The binder covers a patch of helices and loops, mixing hydrophobic side chains with exposed backbone, on an HTH gntR-type domain-containing protein from Bacillota. None of these binders has been made or tested; their structures and binding effects are all computed.

Target: MHYNREEAEVILNADGSKPIYVQISEWIETEIMNGHLESDQKVYSQYQLAEMYTINPATAAKGLNLLVDENILYKKRGLGMFVSQMAKEMIVNKRKSQTLKRLVQELVLEAHRLQISEAELMEMIKAEQSEVGNE

Starting nanobody: EVQLVESGGGLVQPGGSLRLSCAASGFTFSSSLESWVRQAPGKGLEWVATITSSGGELDYVDSVKGRFTISRDNAKKSLYLQMNSLRAEDTAVYYCAKPKMDPGRPGPGYRGQGTLVTVSS

Predicted starting complex, target first:
């Protein structure tokens, strides 16, 4: 009951372009990045996630295990899964080398199609940083 | 308010078929993943099947694979479960379900009042 209030606020968005297990992994990363899940804190079990999102527990487990494989989470045998002490740093590095690189590639391609100069593109990025960074 | 209303249950012999329907209202159905869950007499809830909002991903519990088909019609705000080759162990109250959108409400998510499926010779 009490854990459901916070967990249920973050809703799986129905973006059909990503598998459900990826969406679960990304949701957990977001909870770590925003401080709702702290270092060495126990993370939701596959069964808790399956109940929250009414999905196959095996799919929830796949999302959790992706983060264990990346060392963002670690297992304690018989006790569950926990947030790694280096989790935030690992998530940032992963997003730079995987997710952010892809988004930058898409941005550069669209800017090229729209004939936006590098200088104009950099100004647009600076404007967005001032709206996001300290809010 | 979120409403989910199941229908189509009944008594059927083993090997028979039923089609369950769920009429949804009070939320943006086309943006929500939907699931079927069931509760056999004296047992807890068991997840049965899930379909994403676009229908791009379908998933089933192993015991119903090849026999049950989940589908949706976003224009009619309806979720369906086609159940073929029914077995006695499929006897349960079947609920359509969606993830909880409002964390202030108790419970893990929304489901309707259910429709009873009885498979008996």
């Amino acid at each position: 009951m009490h854990y459901n209030r916070e967990e249920a606020e973050v809703i799986l968005n129905a973006d059909g372009s990503k598998p459900i297990y990826v969406q679960i992994s990304e949701w957990i990363e977001t909870e770590i990045m925003n401080g709702h899940l702290e270092s060495d804190q126990k993370v939701y079990s596959q069964y808790q996630l399956a109940e929250m999102y009414t999905i196959n527990p095996a799919t929830a487990a796949k999302g959790l295990n992706l983060l264990v494989d990346e060392n963002i989470l670690y297992k304690k045998r018989g006790l569950g899964m926990f947030v790694s002490q280096m989790a935030k740093e690992m998530i940032v590095n992963k997003r730079k080398s995987q997710t952010l690189k892809r988004l930058v590639q898409e941005l550069v391609l669209e800017a090229h199609r729209l004939q936006i100069s590098e200088a104009e593109l950099m100004e647009m990025i600076k404007a967005e940083q001032s709206e996001v960074g300290n809010e | 308010e979120v409403q989910l209303v199941e229908s189509g249950g009944g008594l059927v012999q083993p090997g028979g078929s039923l089609r369950l329907s769920c009429a949804a209202s009070g939320f943006t159905f086309s943006s929500s993943l939907e699931s079927w869950v069931r509760q056999a007499p004296g047992k807890g809830l068991e997840w049965v099947a899930t379909i994403t909002s676009s229908g791009g991903e379908l998933d089933y519990v192993d015991s119903v694979k090849g026999r049950f088909t989940i589908s949706r019609d976003n224009a009619k705000k309806s979720l369906y479960l086609q159940m073929n080759s029914l077995r006695a162990e499929d006897t349960a109250v079947y609920y359509c379900a969606k993830p909880k959108m409002d964390p202030g409400r108790p419970g893990p998510g929304y489901r309707g009042q259910g429709t009873l499926v009885t498979v008996s010779s």

Numbering is sequential along each chain and follows no antibody scheme. Each round makes replacements in the template, the best design so far.

Q: Would G56S with L58T, both in CDR2, make the binder better?

A: Probably, yes. Neither original residue keeps a contact with the target. S56 hydrogen-bonds to the backbone of target G16, T58 stays uninvolved, and binder M101 settles against target W27 and Y53. The replacements share the credit, and both enter the template.

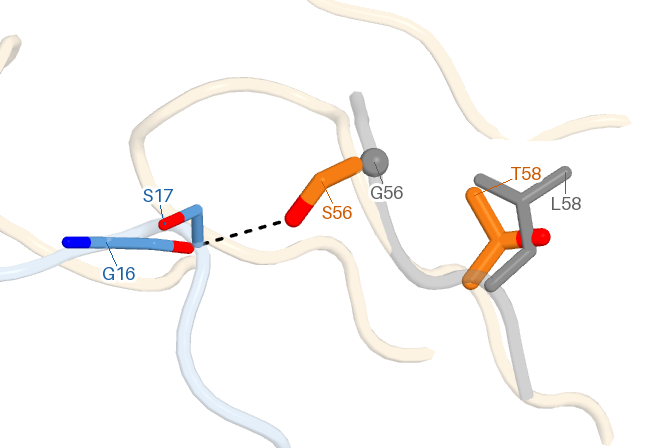
G56S and L58T near target G16 and S17, with old side chains gray, new ones orange and target residues blue. Throughout, dashed lines are the polar contacts of just the one model drawn; the text counts only contacts that most of the models share.

Q: Would D59N in CDR2 disrupt binding to the target?

A: Yes, predicted binding is severely disrupted. D59 hydrogen-bonds to target N56 and T59, whereas the variant cannot be placed reliably. Asparagine is similar in size, so aspartate's charge or paired acceptor oxygens probably matter. D59 stays.

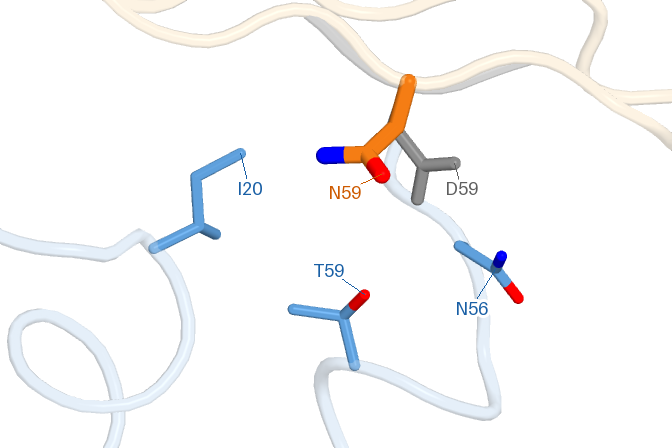
D59N laid onto the template's pose, with target I20, N56 and T59.

Q: Verdict on G104V in CDR3?

A: Neutral, by prediction. Glycine only grazes target E31, and valine makes no lasting contact, so little seems at stake. Binder L33 gains packing against target I55 while binder W47 loses it against target T54. The template keeps glycine.

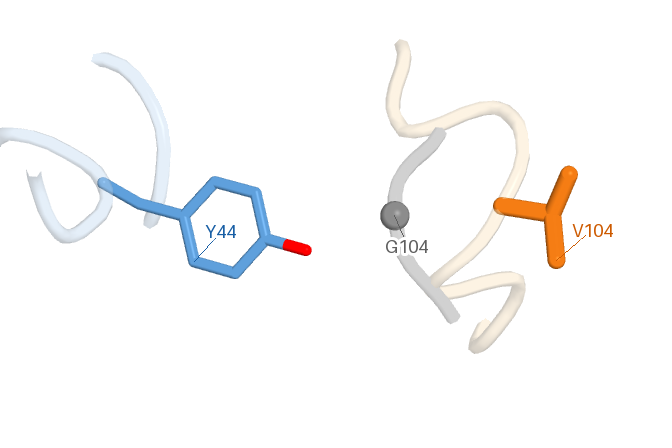
G104V with target Y44.

Q: Does M101G with G104F, both in CDR3, improve, impair or maintain binding?

A: It likely impairs binding greatly. M101 rests against target L12, W27 and Y53, and G104 brushes target E31; the variant has no dependable pose. Lost methionine packing is a plausible cause, though phenylalanine's bulk may contribute. Neither replacement is kept.

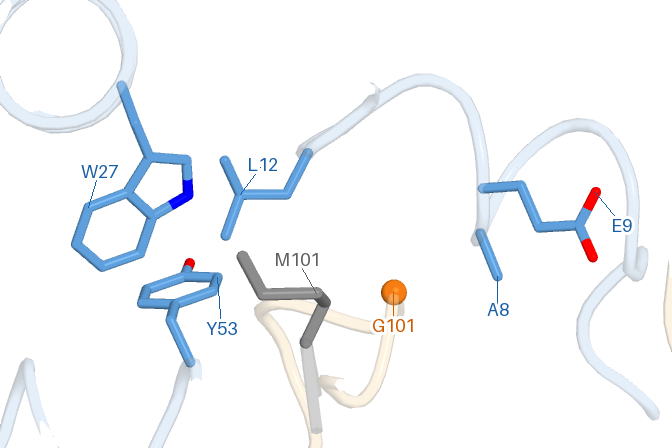
M101G with target A8, E9, L12, W27 and Y53.

Q: Is T50I in CDR2 a gain or a loss for binding, in your view?

A: Seemingly a large loss, as modelled. T50 touches target I20 and hydrogen-bonds to the backbone of target T54. Isoleucine is larger and lacks the hydroxyl, which may explain why no convincing complex emerges. T50 stays.

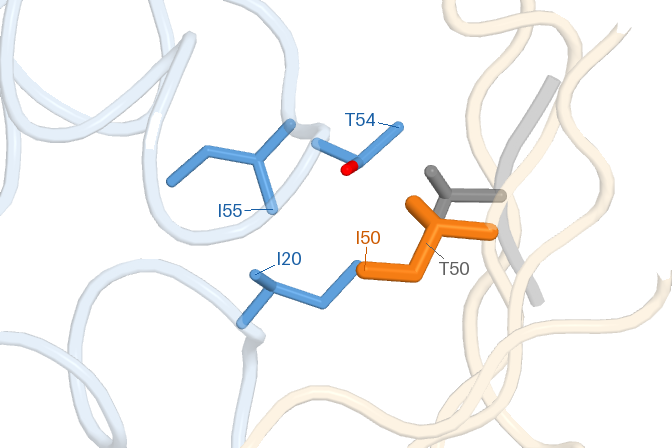
T50I with target I20, T54 and I55.

Q: Would K100R in CDR3 make the binder better?

A: Probably, yes, and by a wide margin. Lysine merely skims target M52, while arginine forms a backbone-to-backbone hydrogen bond with it. Binder M101 adds a backbone hydrogen bond to target W27, and binder S56 packs against target S17. With charge conserved, arginine may help by settling the loop's conformation. R100 joins the template.

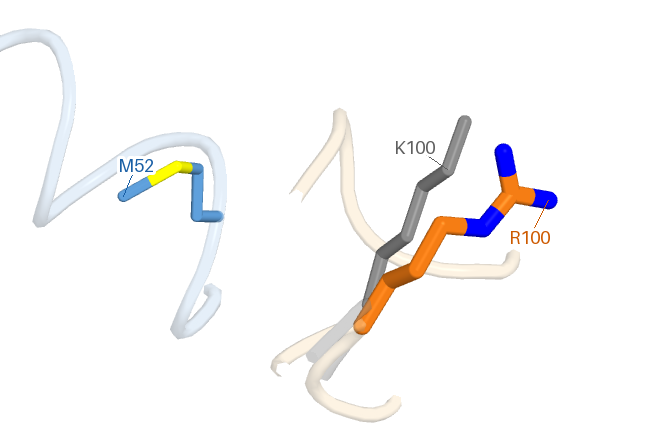
K100R with target M52.

Q: Would S54M with E57W, both in CDR2, disrupt binding?

A: Yes, binding is predicted to suffer badly. S54 hydrogen-bonds to the backbone of target G16, and E57 to that of target I20, against which it also packs. The variant's placement is uncertain. Either bulky replacement could spoil these polar contacts, and neither is kept.

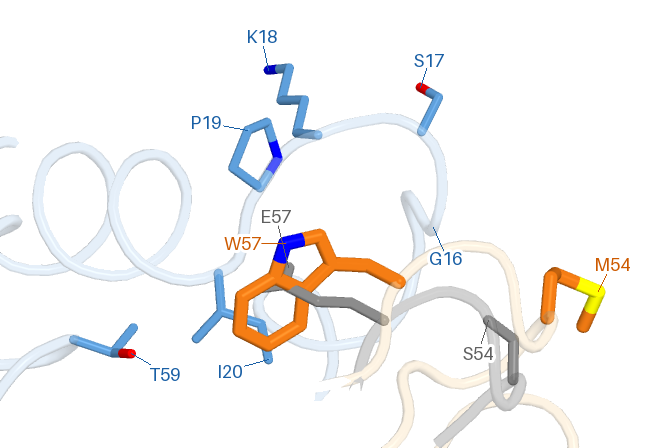
E57W and S54M with target G16, S17, K18, P19, I20 and T59.

Q: Verdict on E57I in CDR2 with P103N in CDR3?

A: Predicted to be highly detrimental. E57 holds target I20, while P103 only brushes target E31 and H36. No trustworthy pose remains, perhaps because isoleucine cannot supply glutamate's hydrogen bond, or because the loop loses proline's rigidity. The template stands.

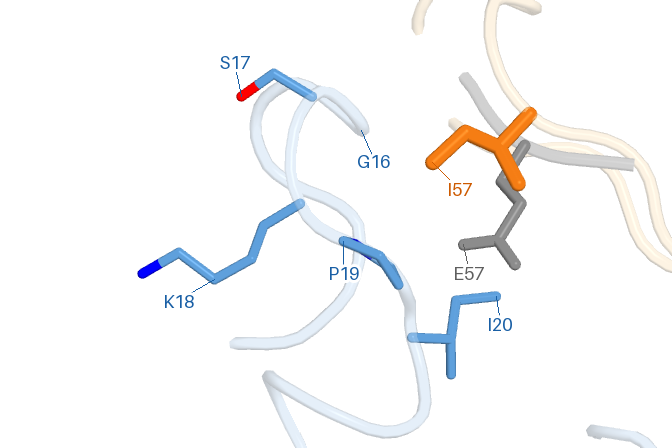
E57I with target G16, S17, K18, P19 and I20.

Q: Does S56Q in CDR2 with R100W in CDR3 improve, impair or maintain binding?

A: It likely impairs binding sharply. S56 lies against target S17 and R100 pairs its backbone with target M52, but the variant finds no clear position. Tryptophan might distort CDR3, though its effect cannot be separated from glutamine's. Both are dropped.

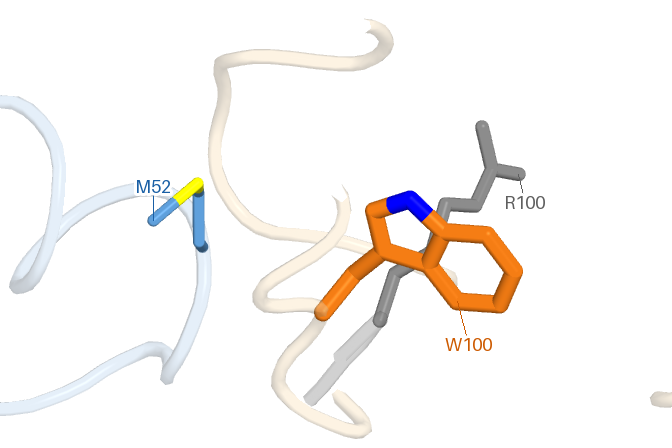
R100W laid onto the template's pose, with target M52.

Q: Would you call M101V in CDR3 a gain or a loss?

A: A heavy predicted loss. Methionine packs against target W27, M52 and Y53, and its backbone hydrogen-bonds to W27. Valine retains only Y53, and binder L33 loses contact with target I20. The short, branched side chain probably cannot span this hydrophobic patch. M101 stays.

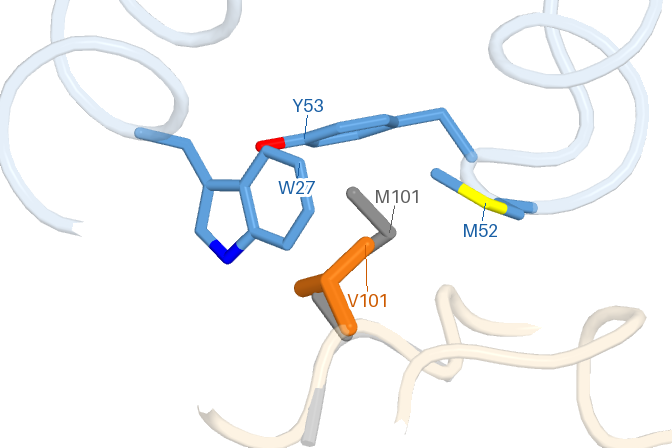
M101V with target W27, M52 and Y53.

Q: Would M101G alone make the binder better?

A: Probably not; it looks far worse. Glycine has no side chain to offer target W27, M52 and Y53, and no reliable complex forms in the prediction. As with valine, reach appears to matter, and the damage occurs without G104F. The template is unchanged.

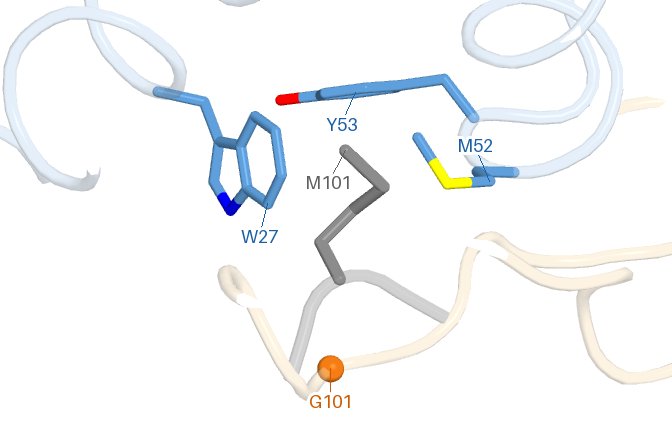
M101G laid onto the template's pose, with target W27, M52 and Y53.

Q: Would R100A in CDR3 disrupt binding?

A: Yes, computed binding drops steeply. The backbone bond to target M52 disappears. Binder L33 and S56 lose packing against target I20 and S17, respectively, and binder S35 loses a hydrogen bond to target T54, although binder E57 picks up target P19. Alanine has the same backbone atoms, suggesting that arginine's side chain helps position them. R100 stays.

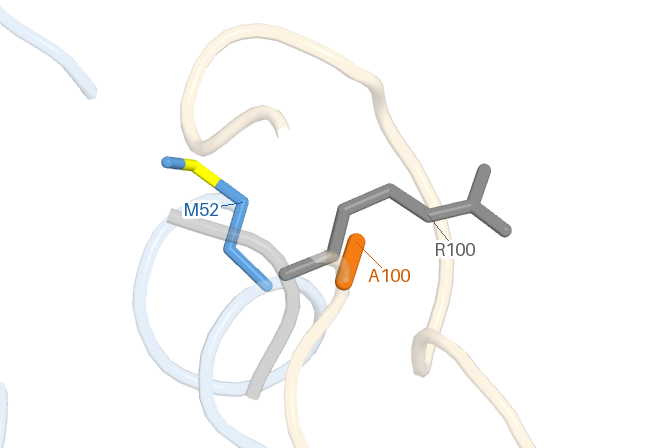
R100A with target M52.

Q: Verdict on E57A in CDR2 with M101A in CDR3?

A: Expected to be very detrimental. Alanines replace the side chains that reach target I20 and the target's W27, M52 and Y53 patch, leaving the pose unresolved. The result fits the other shortenings of M101, but cannot divide the blame. Neither is carried forward.

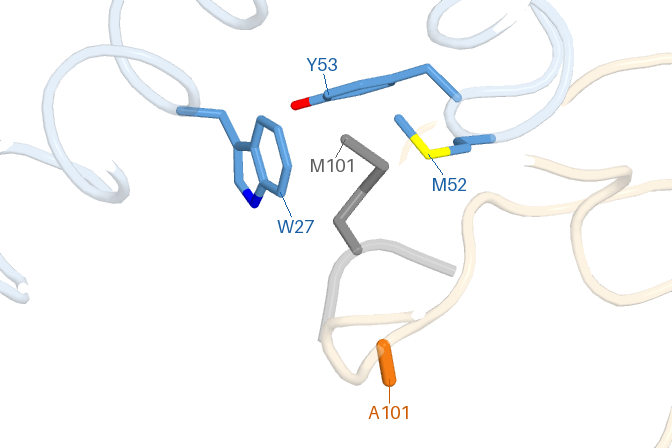
M101A laid onto the template's pose, with target W27, M52 and Y53.

Q: Does S35Y in CDR1 improve, impair or maintain binding?

A: It likely impairs binding severely. Serine nestles against target T54, hydrogen-bonding to its backbone and side chain. The variant cannot be placed with confidence; tyrosine keeps a hydroxyl, but its ring probably does not fit. S35 stays.

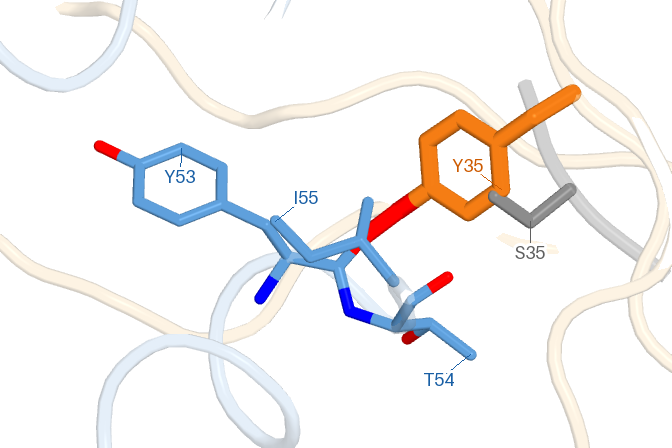
S35Y with target Y53, T54 and I55.

Q: In your view, is E57T in CDR2 a gain or a loss?

A: Seemingly a major loss in predicted binding. Glutamate lies against target I20 and bonds to its backbone, whereas threonine yields no credible pose. Polarity alone appears insufficient, so glutamate's length or charge probably counts. E57 stays.

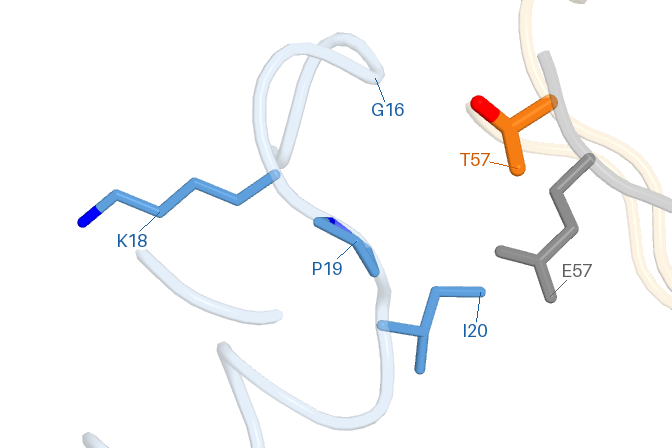
E57T with target G16, K18, P19 and I20.

Q: Would S56W in CDR2 make the binder better?

A: Probably, yes. Serine touches target S17, whereas tryptophan spreads over target N13, A14 and D15. Binder S54 shifts its hydrogen bond from the target's G16 backbone to D15, and binder T50 loses contact with target I20. The broad ring plausibly helps by covering more of the target loop. W56 is kept.

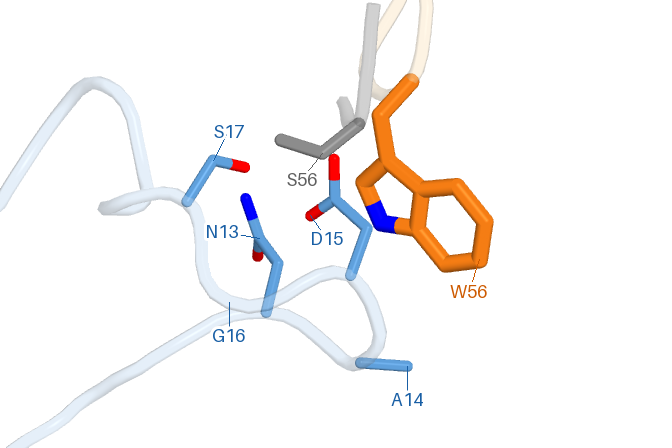
S56W with target N13, A14, D15, G16 and S17.

The best design carries G56W, L58T and K100R relative to the start. It ranks far above that design, and its interface is confidently predicted.

Final nanobody: EVQLVESGGGLVQPGGSLRLSCAASGFTFSSSLESWVRQAPGKGLEWVATITSSGWETDYVDSVKGRFTISRDNAKKSLYLQMNSLRAEDTAVYYCAKPRMDPGRPGPGYRGQGTLVTVSS

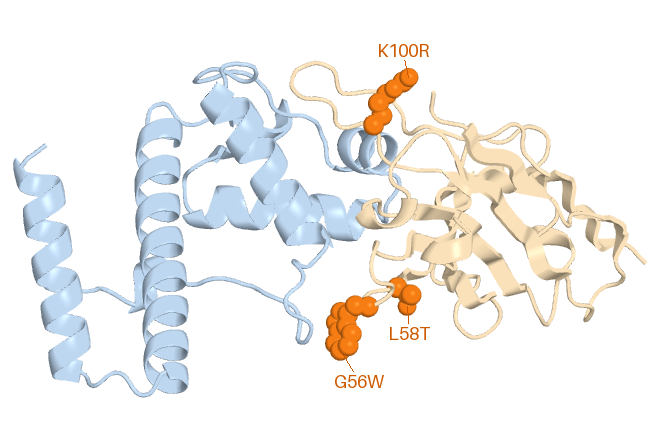
The final complex, with the target pale blue, the binder pale orange and side chains differing from the start as orange spheres.

Against this target, the predictions favor a long hydrophobic methionine at binder position 101, covering target W27, M52 and Y53, beside arginine at binder position 100. They favor small hydroxyl-bearing residues, binder S35 and T50, against target T54, and carboxylates, binder E57 and D59, facing the target's I20 backbone and N56. A large aromatic ring suits binder position 56, beside the target's N13 to D15 loop, while binder position 104 tolerates valine without benefit. The predictions argue against shortening binder M101, R100 or E57, neutralizing D59, or putting bulkier, more hydrophobic residues at S35 or T50.